Substitutions in a minibinder against DinB

The target is the bacterial damage-inducible protein DinB.

Target sequence: MKHYFKDLYNYHHATNQAIVKLLMDYQHLVTERSLGLISHSINAHQIWNARINGTQPFGVFETHSLENISKFDTANYHSTIEIIDSTNLEKVIEYNNSKGEPFSNAVADILFHISNHHSHHRGQLISDLKSSGIPSIVTDYIFYKRKPIAL

Starting binder sequence: MTLWEELEMRYSPQQIIEFLRNLAQDSLRDPKATDAERKFYRMLAKAADEAEQNPDNFQNLEIYFDQIYTI

Predicted structure:
Amino acid sequence: MKHYFKDLYNYHHATNQAIVKLLMDYQHLVTERSLGLISHSINAHQIWNARINGTQPFGVFETHSLENISKFDTANYHSTIEIIDSTNLEKVIEYNNSKGEPFSNAVADILFHISNHHSHHRGQLISDLKSSGIPSIVTDYIFYKRKPIAL
Amino acid sequence: MTLWEELEMRYSPQQIIEFLRNLAQDSLRDPKATDAERKFYRMLAKAADEAEQNPDNFQNLEIYFDQIYTI
């Protein structure tokens, strides 16, 4: 279980960095909506890590520069790897949602949710970038894992 | 099913547009709103107006809705 999550978060980190590079290459076409989407994915990841760690969360709607998005993605990745290494994945985390309502979830379910949340908003982002004339890159998980068969 | 898809099952596009416009305007009137929150809700209000003017813009509202309700 733990090694699977680590590989999954390697995928998200690599993919987020590739998207930031794409956005830097086409910065003149990046809309406020697109920048908000990638910033939100980074904020949400940090907020969930902060809920697990009991540390200070980011604001949900903070917009970041592309340079800072790259830095915060790297920090999120390392924080999540540390959580995976040091925490029982069945540990229950109590938290309040953005409306102040109390909930609880196991760390494993939170890790799955963060991954699912990245993929959800990445789909929205890629579609938004396409409408802005920015070329698409391949982001589907299976292409990260796919190994060609040697002939 | 997402929360957005549940919303679309229960309400018309016109009802969703008005709900999100009102949410944005209420949030913009909050004296405790941060600069980041005001920027986001101004964008949401503009997106609601665009969706009302052209149905092809309606699906852009999901982008803003999901950022509010998936945290």

All structures and effects described here are computed, and none comes from a binding measurement.

The first design, Gln59→His + Asn60→Leu + Ile63→Ser in helix 4, is predicted to improve binding over the start. Leu60 packs against target Arg33, which Asn60 only grazes, and makes a backbone hydrogen bond to it. Ser63 trades isoleucine's packing on target Arg33 and Leu37 for a hydrogen bond to Arg33, while position 59 has no lasting contact either way. Better engagement of Arg33 may explain the gain. This becomes the best design so far.

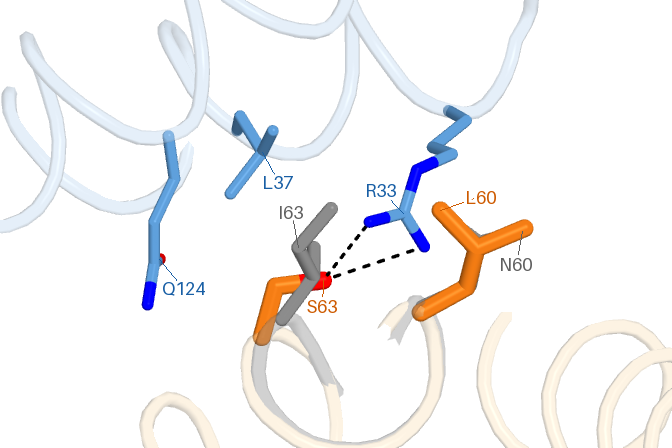
Ile63→Ser and Asn60→Leu near target Arg33, Leu37 and Gln124, with old side chains gray, new ones orange and target residues blue. Throughout, dashed lines are the polar contacts of just the one model drawn; the discussion ignores those that don't recur across predictions.

Met43→Gln + Asp66→Asn is predicted to destabilize the complex greatly and is discarded. In helix 3, Met43 lies against target Glu32 and Arg33; in helix 4, Asp66 hydrogen-bonds to target His120 and Gln124. The variant has no reliable placement, and losing either the nonpolar surface or the negative charge could be responsible.

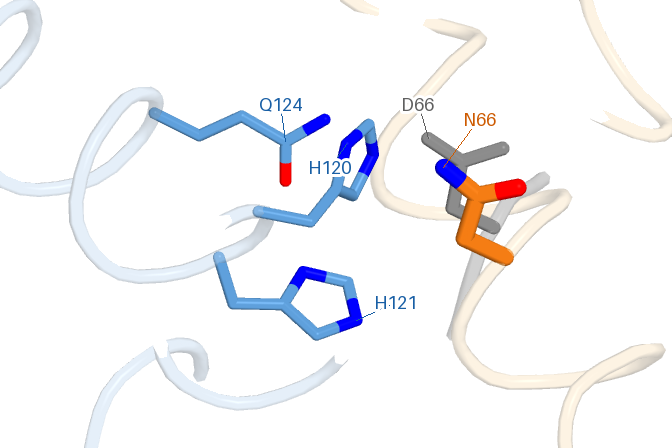
Asp66→Asn beside target His120, His121 and Gln124.

Glu62→Gln in helix 4 ranks about level with the best design so far and is not kept. The glutamate brushes target Gln124, and the glutamine brushes Gln124 and His120, so this peripheral charge seems dispensable.

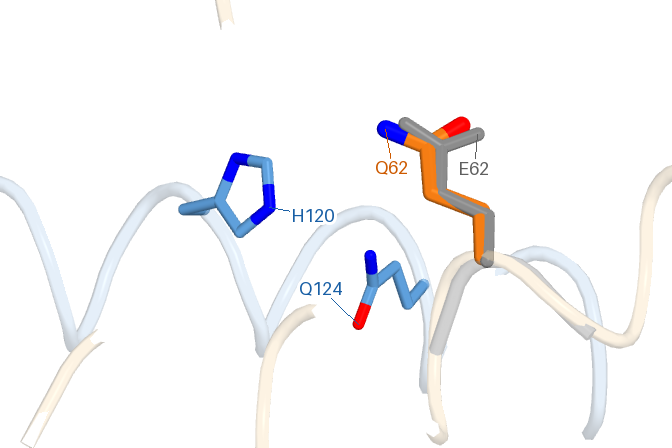
Glu62→Gln near target His120 and Gln124.

Ala36→Gly + Glu37→Asp + Phe40→Leu, all in helix 3, gives a predicted loss and is dropped. Ala36 rests on target Glu62, while Phe40 and, marginally, Glu37 meet target Phe61. The new binding mode is uncertain, but shrinking these side chains may leave Phe61 poorly covered.

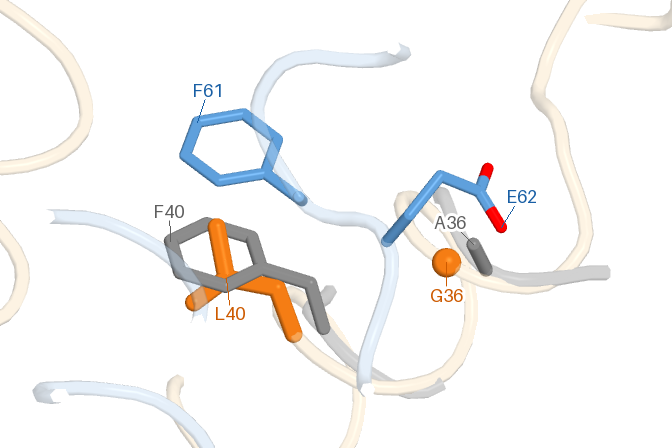
Ala36→Gly and Phe40→Leu opposite target Phe61 and Glu62.

With Asn22→Gln + Ala36→Gly + Tyr69→Asn, predicted binding is essentially unchanged, and nothing is carried forward. Position 22 in helix 2 stays off the interface. Gly36 only skims target Phe61 and Glu62, and Asn69 in helix 4 gives up most of the tyrosine's contact with target Lys99. Glycine is tolerated here, which suggests that the previous loss involves position 37 or 40.

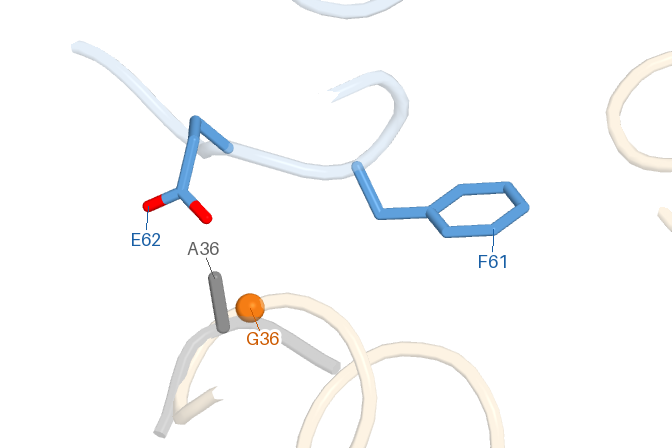
Ala36→Gly near target Phe61 and Glu62.

Glu62→Trp + Tyr64→Phe + Tyr69→Lys ranks far worse and is set aside. Among these helix 4 residues, Glu62 and Tyr64 lightly touch target Gln124 and Arg33, respectively, and Tyr69 leans on target Lys99. No dependable complex emerges. Tryptophan's bulk or repulsion between the lysines could contribute.

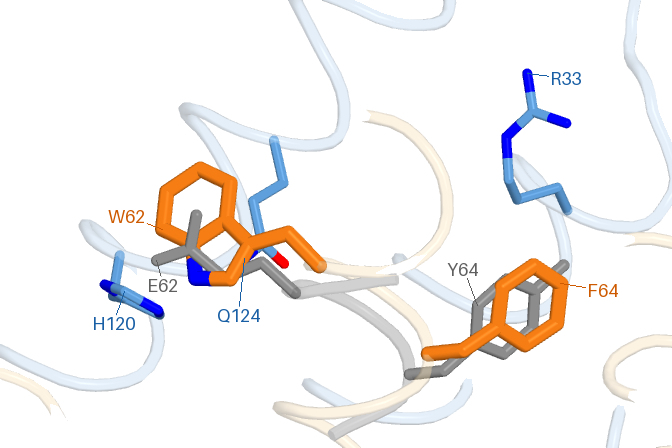
Glu62→Trp and Tyr64→Phe with target Arg33, His120 and Gln124.

Glu37→Lys is predicted to diminish binding sharply and is not retained. Glu37 has only a glancing contact with target Phe61, yet reversing its charge leaves the binder without a well-defined position. The contacts do not explain this.

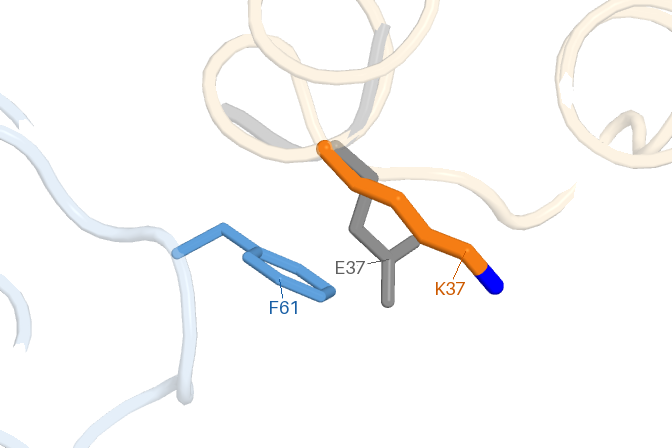
Glu37→Lys near target Phe61, overlaid on the earlier design's pose.

Phe40→Val + Ser63→Val + Ile71→His produces a large predicted loss and is abandoned. It removes the ring against target Phe61 and the hydroxyl available to target Arg33. It also puts a polar ring at the binder's C-terminus, where Ile71 nestles among target Ala44, Ile47, Trp48 and Val60. Any of these could matter, and the new contacts cannot be trusted.

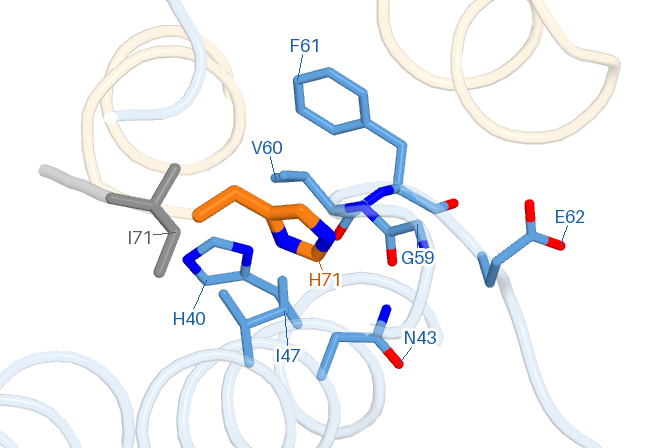
Ile71→His overlaid on the earlier design's pose, with target His40, Ile47, Val60 and Phe61.

Tyr69→Gln + Ile71→Met has little predicted effect and is not adopted. Gln69 lets go of target Lys99. Met71 loses target Trp48 but keeps Ala44, Ile47, Val60 and the backbone-to-backbone hydrogen bond with Ser98. This pocket appears to accept another hydrophobic side chain, and Tyr69 again seems nonessential.

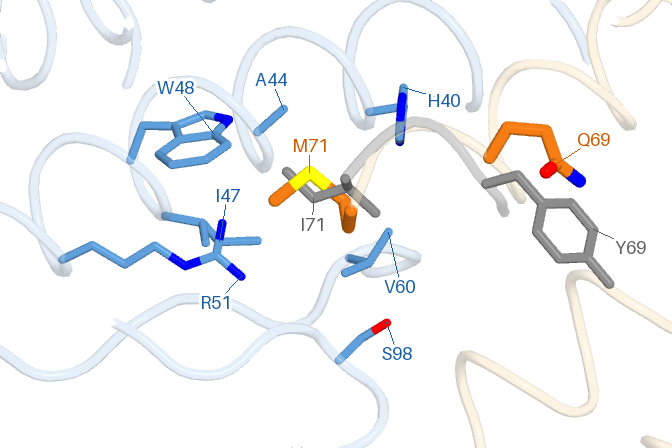
Ile71→Met and Tyr69→Gln, with target Ala44, Ile47, Trp48, Val60 and Ser98.

Asp66→Glu is predicted to stabilize the complex. Glu66 preserves the hydrogen bonds to target His120 and Gln124 and adds packing against His120 and His121. The extra methylene probably lets the acid sit more closely against these histidines, although Ser63 loses contact with target Gln124 and Ile71 with target Trp48. This is now the best design so far.

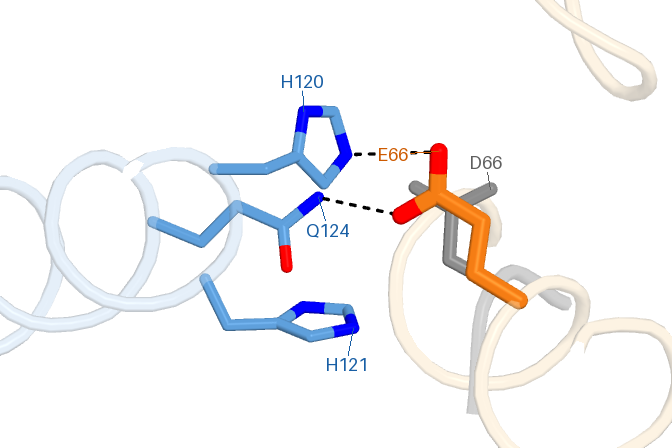
Asp66→Glu beside target His120, His121 and Gln124.

Ala36→Leu + Leu60→Tyr + Glu66→Asp is predicted to impair binding severely and is discarded. It enlarges the side chains facing target Glu62 and Arg33 and undoes the favorable lengthening at position 66. The placement becomes unreliable, something the earlier Asp66 designs escape, so crowding at 36 or 60 may contribute.

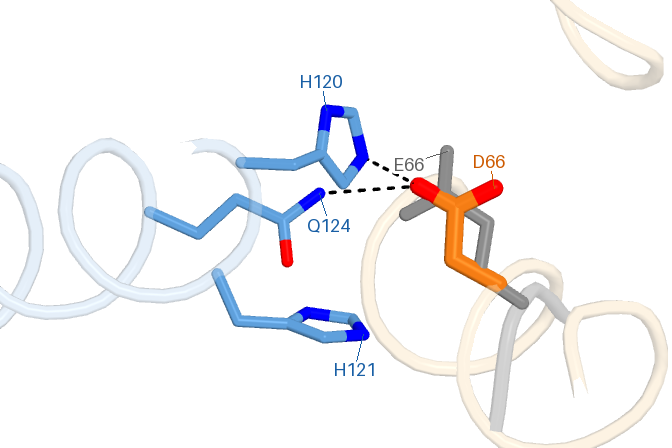
Glu66→Asp with target His120, His121 and Gln124.

Phe40→Tyr + Glu66→Trp + Ile71→Trp ranks much worse and is dropped. It adds a hydroxyl near target Phe61, replaces the acid bonded to target His120 and Gln124, and brings a very large ring to the terminal pocket. Without a credible bound structure, lost hydrogen bonds and crowding are only possible causes.

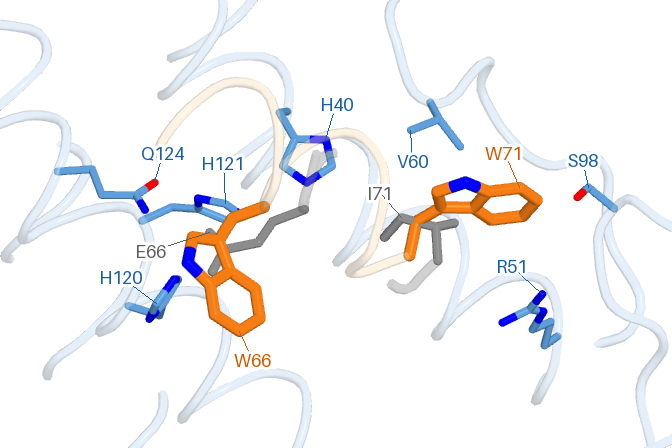
Ile71→Trp and Glu66→Trp, with target Arg51, Val60, His120, His121 and Gln124.

Lys39→Arg + Met43→Leu + Glu62→Gln yields a predicted gain and becomes the best design so far. In helix 3, lysine's salt bridge to target Glu32 gives way to arginine's faint contacts with Glu32 and Thr63. Leu43 packs on Glu32 but no longer on Arg33, and Gln62 remains peripheral. Since Gln62 alone is neutral earlier, the helix 3 substitutions are likelier contributors, but the contacts do not account for the gain.

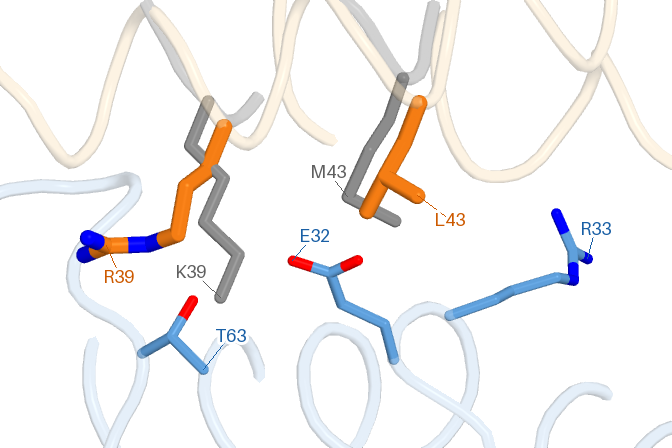
Lys39→Arg and Met43→Leu near target Glu32, Arg33 and Thr63.

Gln67→Ile + Ile71→Phe is predicted to boost binding and is carried forward as the best design so far. Ile67 in helix 4 keeps the glutamine's contact with target His40 and also reaches target Phe61. Phe71 retains isoleucine's partners and extends to target Trp48 and Arg51, while neighboring Thr70 gains a hydrogen bond to target His40. Fuller burial of nonpolar surface is a plausible reason, though neither substitution is tested alone.

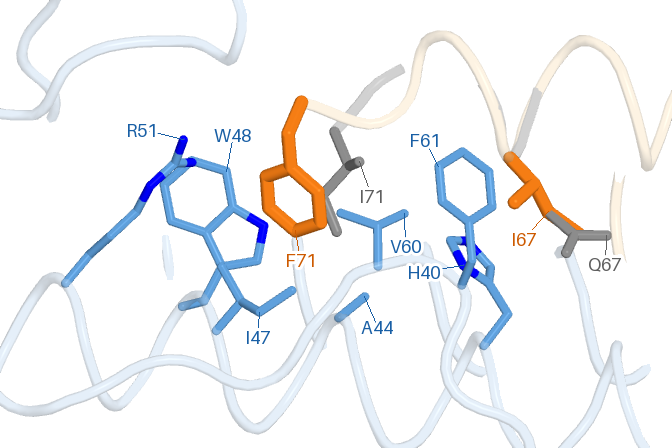
Ile71→Phe and Gln67→Ile among target His40, Ile47, Trp48, Arg51, Val60 and Phe61.

Glu37→Ser + Arg39→Gln + Ser63→Val is predicted to destabilize the complex markedly and is not kept. Glu37 now packs against target Phe61, Arg39 skirts target Glu32, and Ser63 hydrogen-bonds to target Arg33. Serine is much shorter than glutamate, glutamine is uncharged and valine has no hydroxyl, but the variant's placement is too uncertain to tell which matters.

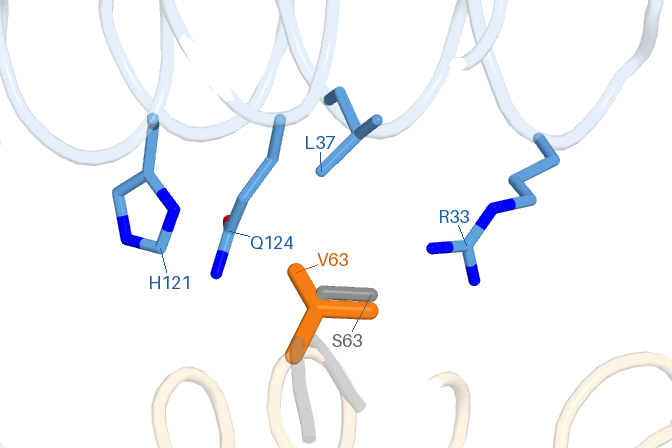
Ser63→Val near target Arg33, Leu37, His121 and Gln124.

Leu43→Phe + Tyr64→Phe + Glu66→Ser brings a large predicted loss and is set aside. Leu43 sits against target Glu32, and Tyr64 just reaches target Arg33. No reliable complex is obtained. Ser66 lacks the charge and length that Glu66 presents to target His120, His121 and Gln124, making it a reasonable but unproven suspect.

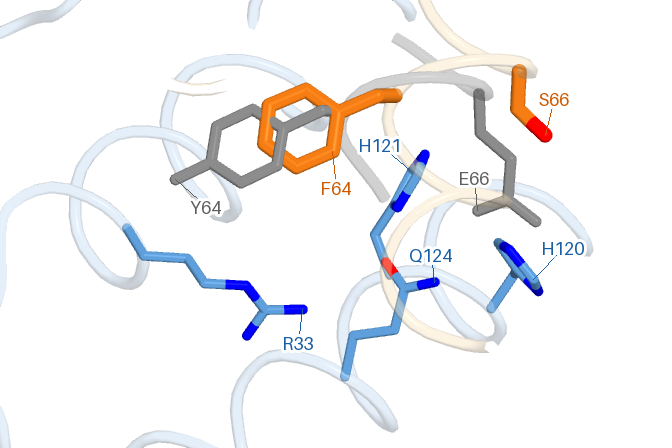
Glu66→Ser and Tyr64→Phe with target Arg33, His120, His121 and Gln124.

Arg39→Lys + Leu60→Tyr + Phe71→Ile ranks far worse and is discarded. Lys39 restores the salt bridge to target Glu32, and Tyr60 reaches target Asp128 and Ser131 but lacks the backbone hydrogen bond to Arg33. Ile71 loses target Ile47, Trp48 and Arg51, while Ser63 and Thr70 lose their hydrogen bonds to target Arg33 and His40. The new contacts apparently cannot offset these losses.

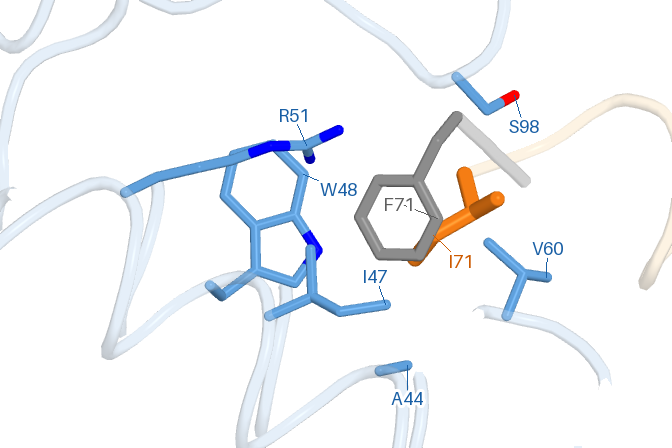
Phe71→Ile with target Ala44, Ile47, Trp48, Arg51, Val60 and Ser98.

The best design overall is the one that introduces Gln67→Ile + Ile71→Phe, retaining Arg39, Leu43, His59, Leu60, Gln62, Ser63 and Glu66. It ranks far better than the start, and its interface is predicted with confidence.

Its sequence is: MTLWEELEMRYSPQQIIEFLRNLAQDSLRDPKATDAERRFYRLLAKAADEAEQNPDNFHLLQSYFEIIYTF

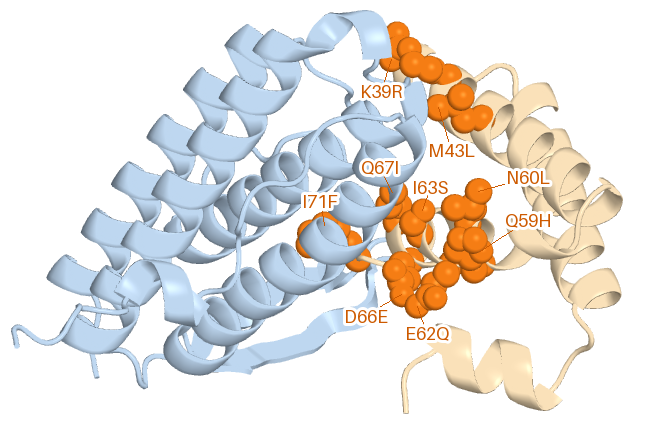
The whole final complex, with the target pale blue, the binder pale orange and side chains that differ from the start as orange spheres.

Against DinB, the predictions favor an interface carried by helices 3 and 4 and the binder's C-terminus. Position 66 is best served by glutamate facing target His120, His121 and Gln124, the only gain traced to a single substitution. Position 71 suits a hydrophobic residue, with phenylalanine reaching target Ala44, Ile47, Trp48, Arg51 and Val60. Phe40 and Ile67, aided by Ala36 and Glu37, cover target Phe61, while Thr70 hydrogen-bonds to target His40. Leucine at 60 and a small hydroxyl-bearing residue at 63 engage target Arg33, and Leu43 rests on target Glu32. Tyr69 and a salt bridge from position 39 appear dispensable.

The predictions argue most directly against lysine at 37. They also disfavor replacing Phe40, removing the acid at 66, and using tyrosine at 60, valine at 63, or histidine or tryptophan at 71, although each of these is tested only alongside other substitutions.